A tryptophan on one of the target's helices lies near the middle of this binding site, with acidic side chains to one side and a polar loop to the other. The target is an immunity protein 30 domain-containing protein, possibly just one domain of it, and the binder is a 70-residue helical minibinder. All structures here are modeled, and every verdict on binding is a prediction drawn from the modeled interface, with nothing measured.

Target: MDSQLVDPYELQLRKALDKVLPDAYESLKTLDQMPIEIGMKVLGVLVNYACESQNITVITLARDAIKKIPLKWLTQYYPEVVNRSIDWADEWQYIRLLEVTREVAPELLKVFIDRGLFSENDEIHETAEYFRSKQS

Starting binder: MTEEELREALKAEVEAERAEFTAEFRALADEMRDEAKKRGYNPFEDSSIFDVGGDAADYFFVVILNALDE

Substitutions are always in the binder, and each mutant is compared with the parent, the best design up to that point.

The first mutant combines T22R and D51S. In helix 1, T22 rests against the target's Q54, while D51 in helix 2 lies against target residues N55 and I56 and hydrogen-bonds to their backbone. The pair comes out ahead in the prediction and becomes the parent. R22 forms a salt bridge with the target's E52, and S51 stays against I56 while hydrogen-bonding to R96 and the S53 backbone. Either new arrangement could explain the gain.

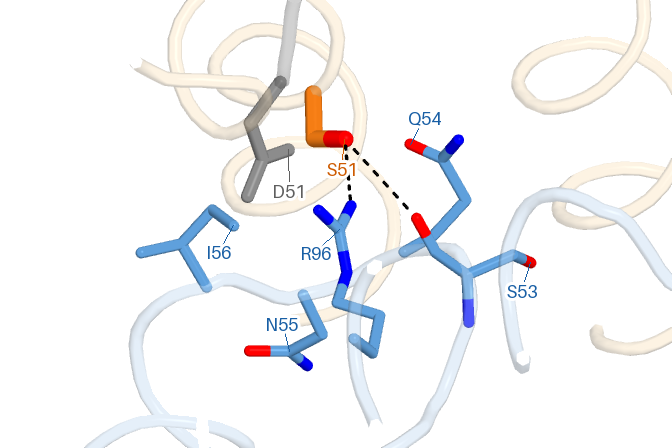
D51S near target residues S53, Q54, N55, I56 and R96, with the old side chain gray, the new one orange and the target's residues blue. Throughout, dashed lines are the polar contacts of just the one model drawn; a bond that most other predictions lack is treated as absent in the text.

Next come R26E, E45P, S51H and V63F. On the target, R26 pairs with D90 and leans on W92, the central tryptophan; E45 touches Y130, S51 bonds to S53 and R96, and V63 meets P8. This is a far poorer predicted binder, with no reliable placement on the target. Reversing a charge beside D90 and crowding the serine's space are both plausible causes.

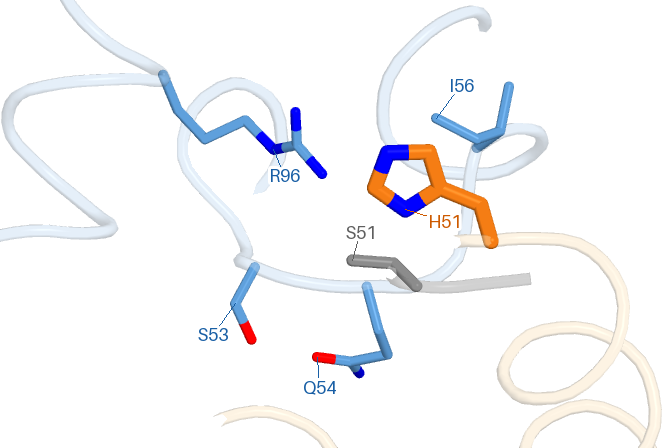
S51H with target residues S53, Q54, I56 and R96.

A29G and F44I alter an alanine that sits against the target's W92 and a loop phenylalanine nestled among its I95, E123, E126, T127 and Y130. The predicted effect is negative. G29 hardly reaches W92, and I44 meets T127, Y130 and F131 but leaves the rest of the pocket. Both probably cost packing.

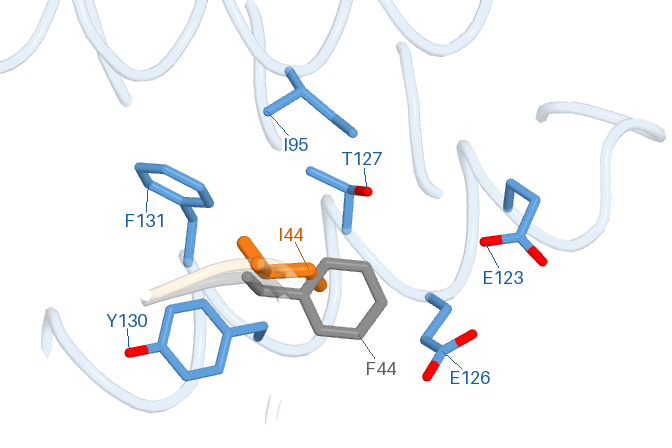
F44I with target residues I95, E123, E126, T127, Y130 and F131.

F44T changes that same pocket-filling phenylalanine alone. It underperforms in silico. Threonine touches only the target's Y130 and F131, which suggests that a short, branched side chain cannot cover the surface the ring does.

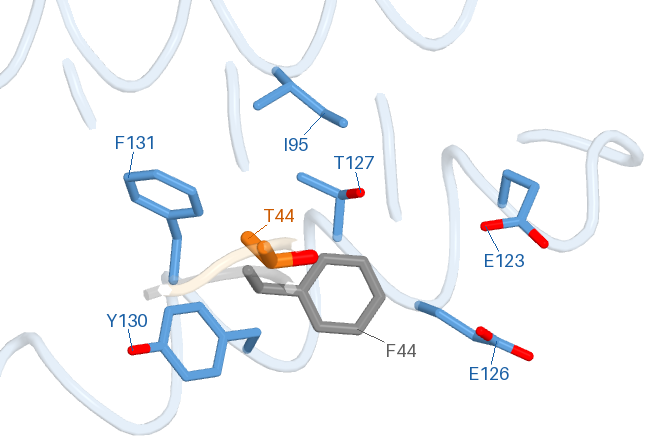
F44T with target residues I95, E123, E126, T127, Y130 and F131.

F25P replaces a helix 1 residue that only grazes the target's Q54. The mutant is expected to be a much weaker binder, and no dependable complex emerges. Proline lacks the backbone NH that a helix needs, so the likely damage is to the helix that presents R26 and its neighbors.

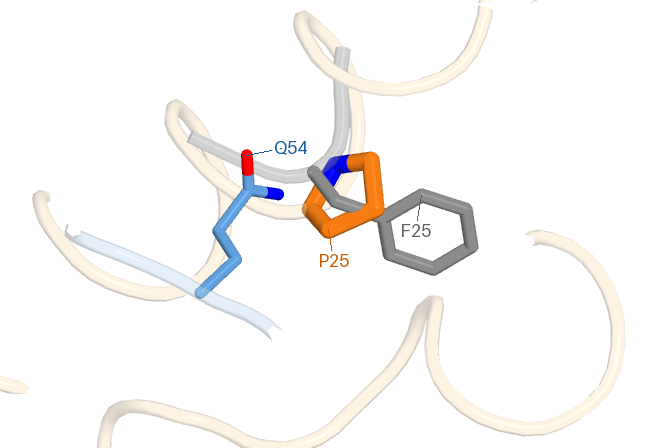
F25P beside the target's Q54.

R22Q removes the arginine paired with the target's E52. The prediction is essentially unchanged, and the parent stays. Q22 makes no lasting contact, so the salt bridge seems dispensable, which points indirectly to D51S as the source of the first mutant's gain.

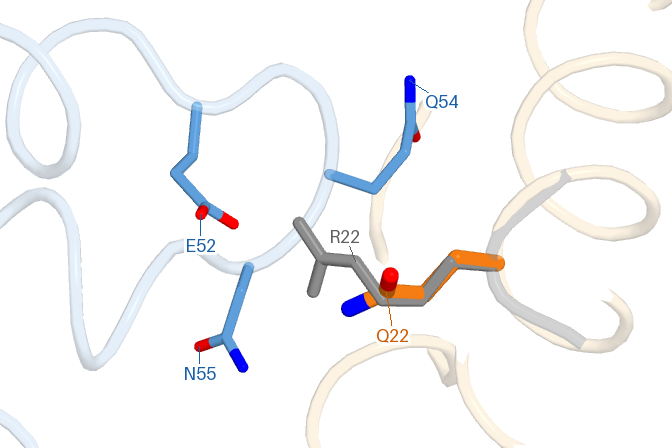
R22Q with target residues E52, Q54 and N55.

R33Y, G54N, V62S and D69W arrive together. R33 bridges the target's E91 and E123 and lies against W92, G54 skims Q54, V62 sits among P8, Y9 and Q12, and D69 pairs with K15. The mutant comes out far behind in the prediction and cannot be placed with confidence. Lost charge pairs, lost hydrophobic packing or crowding at the glycine could each contribute.

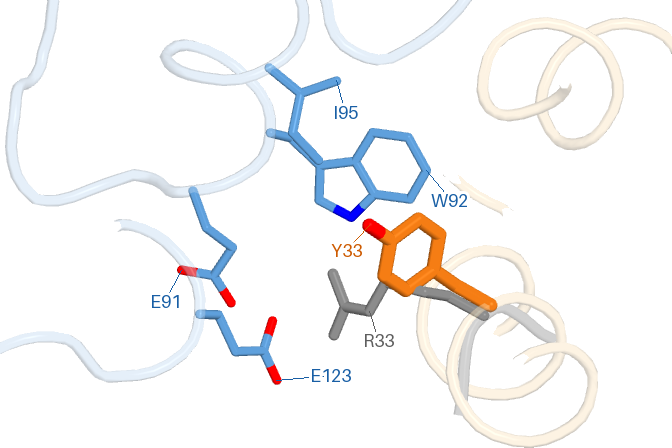
R33Y with target residues E91, W92, I95 and E123.

F25Y and F50S change the ring near the target's Q54 and a helix 2 ring that lies on W92. The predicted effect is neutral, so neither is kept. Y25 still only brushes Q54, while S50 leaves W92 and makes a backbone hydrogen bond to R96. The binder's S47 also loses its bonds to R96 and E99. Apparently the ring at 50 can be spared, at least alongside Y25.

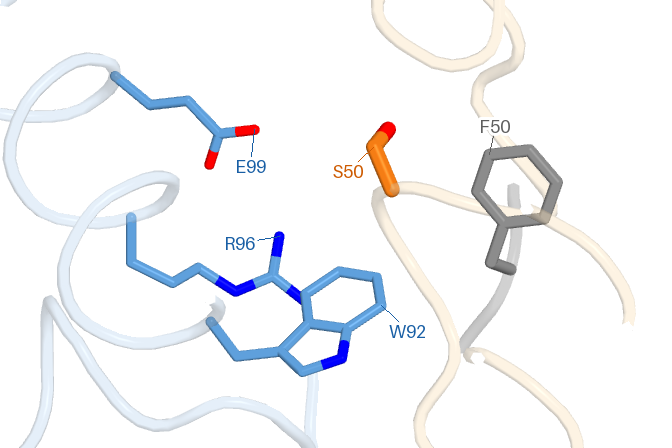
F50S with target residues W92, R96 and E99, the old binder laid onto the new pose.

The next mutant carries R26F, A29T, E45L and D69E. In the parent, R26 pairs with the target's D90 and joins A29 against W92, E45 meets Y130, and D69 pairs with K15. It underperforms badly in silico. F26 lies against S53, Q54 and W92 but cannot form the salt bridge, T29 has no stable contact, and L45 and E69 scarcely reach their old partners. The new aromatic packing seems too little to offset these scattered losses.

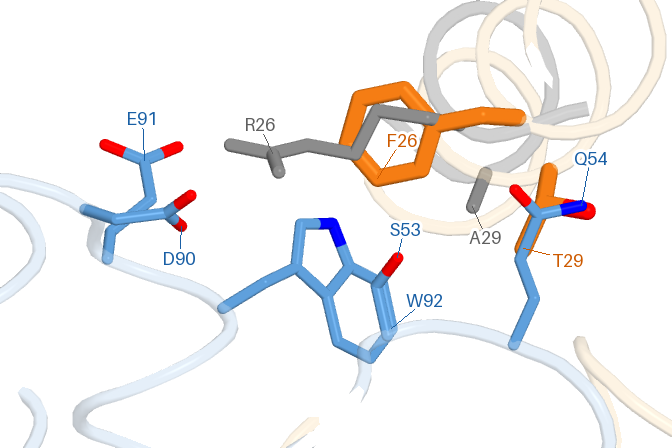
R26F and A29T with target residues S53, Q54, D90, E91 and W92.

R26E, R33E, N66E and E70Q follow. The arginines face the target's D90, E91 and E123; N66 contacts P8, L11 and K15; and E70 has no regular partner. The predicted effect is strongly negative, with no trustworthy pose. Glutamates facing an acidic patch should be repelled, although no single substitution can be blamed.

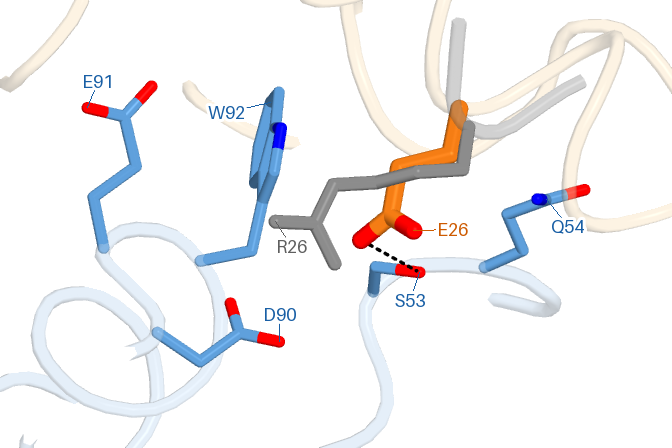
R26E with target residues S53, Q54, D90, E91 and W92.

R22S, R26Q, E45K and S47P replace residues that engage, in order, the target's E52, D90 and W92, Y130, and R96 and E99. This mutant is expected to be a far weaker binder, and its position on the target is uncertain. Glutamine lacks the charge to pair with D90, and proline removes the serine's hydrogen-bonding hydroxyl, but the causes cannot be separated.

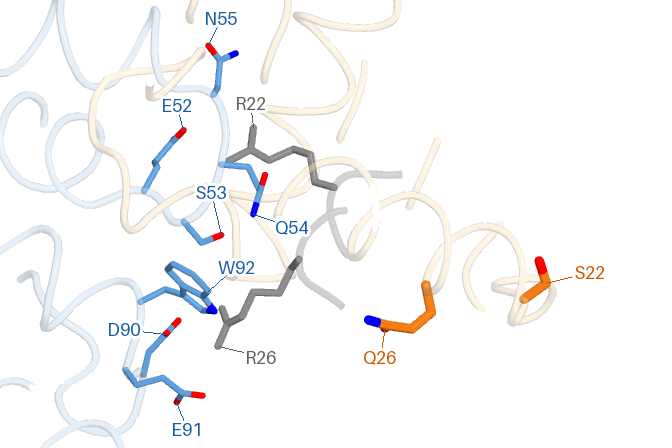
R26Q and R22S with target residues E52, S53, Q54, N55, D90, E91 and W92, the mutant laid onto the earlier design's pose.

V63S puts a small polar residue in place of a helix 3 valine resting on the target's P8. It ties with the parent in silico and is not retained. S63 makes only glancing contact with P8, so this peripheral packing probably adds little.

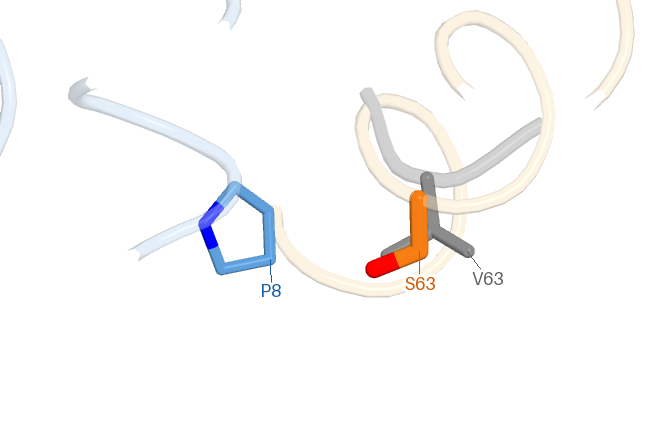
V63S beside the target's P8.

E45R reverses the charge of the loop residue lying against the target's Y130. The result is a much poorer predicted binder with no convincing pose. The old contact does not explain so large an effect. Every mutant that replaces E45 has fared badly, so the glutamate may help shape the binder's own loop.

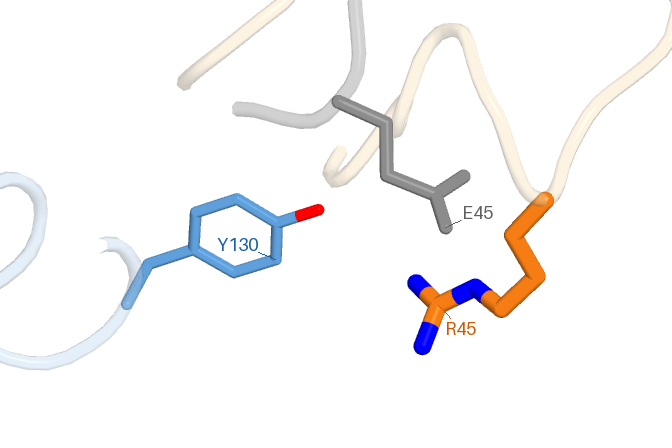
E45R beside the target's Y130, the mutant laid onto the earlier design's pose.

R18K, R22N, N42V and F44M touch both helix 1 and the loop. R18 grazes the target's Q12, R22 pairs with E52, N42 lies on Y130, and F44 fills the adjoining pocket. The mutant falls far behind in the prediction, without a reliable complex. Losing the ring at 44 is a reasonable suspect given F44T, though the other substitutions may add to it.

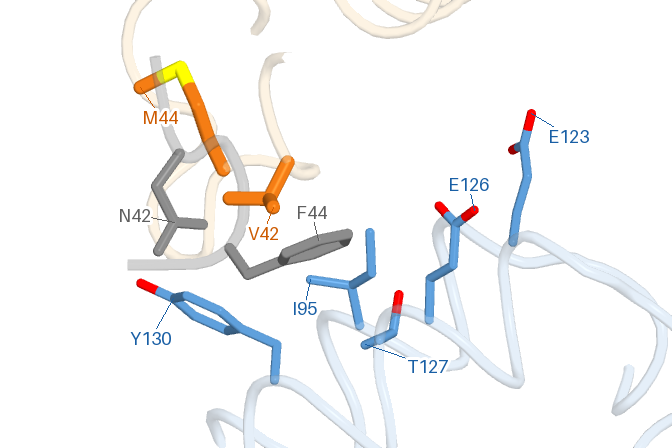
F44M and N42V with target residues I95, E123, E126, T127 and Y130.

R33N shortens and neutralizes the arginine that lies on the target's W92 and bridges E91 and E123. Predicted binding stays level, and the parent is kept. N33 still touches W92, and the binder's R22 and D55 gain hydrogen bonds to the target's N55. Either these compensate or the lost salt bridges are worth less than they look.

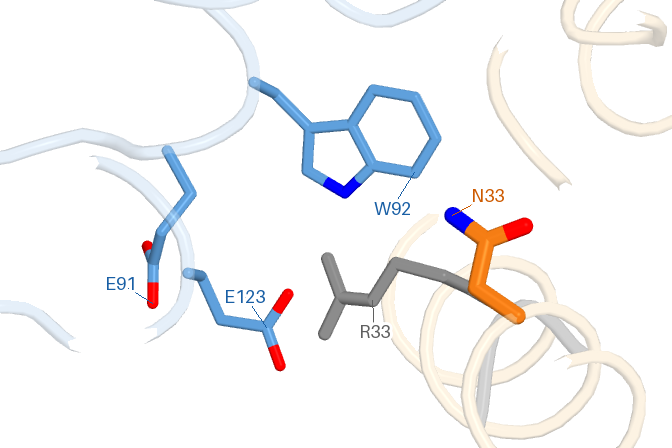
R33N with target residues E91, W92 and E123.

R18Y, A29M, F44Y and D58N make up the next mutant. R18 lightly touches the target's Q12, A29 sits on W92, F44 occupies the pocket by Y130, and D58 hydrogen-bonds to N55. It outperforms the parent in silico, and all four are carried forward. Y44 keeps the ring's packing and adds a hydrogen bond to E123, while M29 offers W92 a longer nonpolar side chain. N58 keeps its bond and settles against N55, which Y18 just reaches. Closer packing and the added hydroxyl may both help, but the credit cannot be divided.

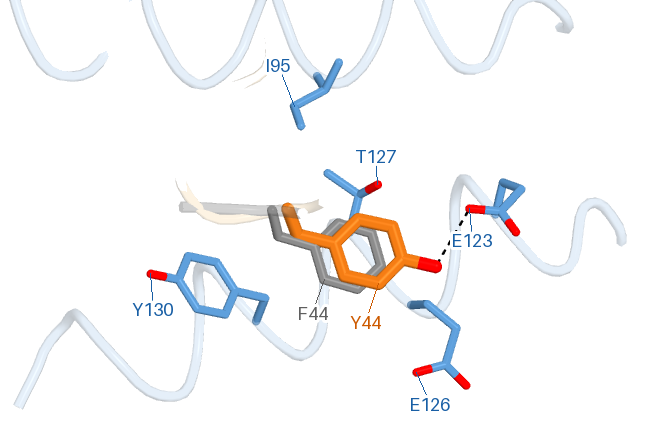
F44Y with target residues I95, E123, E126, T127 and Y130.

S48D changes a helix 2 serine lying against the target's I56. The mutant is a better predicted binder and becomes the parent. D48 keeps the I56 contact and forms a salt bridge with R96, and the binder's Y18 now hydrogen-bonds to N55. Adding a complementary charge without giving up packing is the likely benefit.

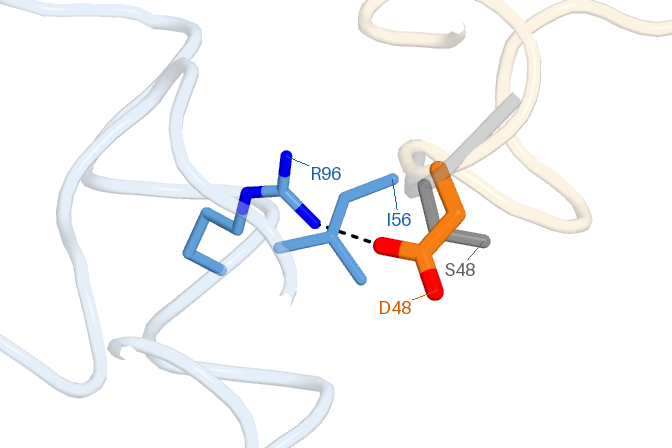
S48D with target residues I56 and R96.

M29A restores the original alanine where methionine now spans the target's S53 and W92. The predicted effect is large and negative, so M29 stays. A29 touches W92 but not S53, and the binder loses R22's contacts with Q54 and R26's salt bridge with E91. In this background, methionine appears to fill the space between tryptophan and loop and to steady helix 1.

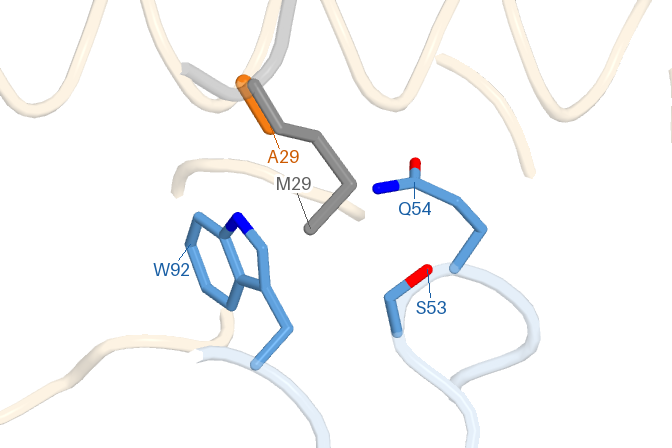
M29A with target residues S53, Q54 and W92.

The best design overall is the S48D mutant, which carries R18Y, T22R, A29M, F44Y, S48D, D51S and D58N. It comes out far ahead of the starting binder in the prediction, and its interface is modeled with confidence.

Final binder: MTEEELREALKAEVEAEYAEFRAEFRALMDEMRDEAKKRGYNPYEDSDIFSVGGDAANYFFVVILNALDE

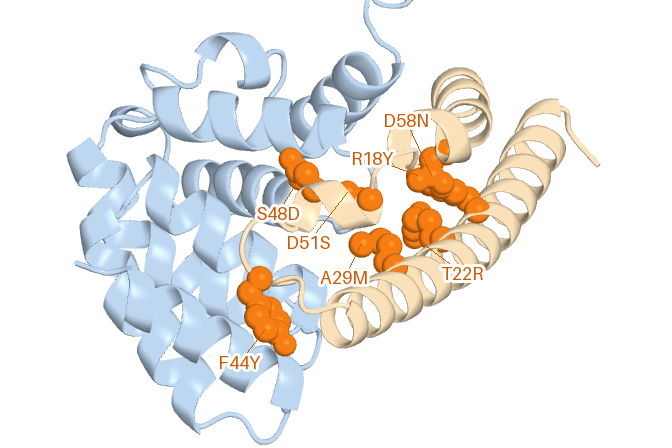
The final complex, with the target pale blue, the binder pale orange and side chains that differ from the start as orange spheres.

The predictions favor a binder that covers the target's W92 and S53 with a long nonpolar side chain, methionine, at 29, and fills the pocket between I95 and Y130 with an aromatic ring at 44, where tyrosine can also bond to E123 and E126. They favor aspartate at 48 and, on less direct evidence, serine at 51, both reaching the target's R96. Arginine at 26 suits D90 and E91, though it was never changed alone. In helix 3, binder residues D55, N58, Y59, V62 and N66 line the target's N55 to T57 and P8 to Q12, but their individual worth is untested.

Binder positions 22, 33, 50 and 63 each accept a smaller polar residue with little predicted change. The models argue against proline within helix 1, short side chains at 29 or 44, replacing E45 and, more tentatively, adding negative charge opposite the target's D90 and E91.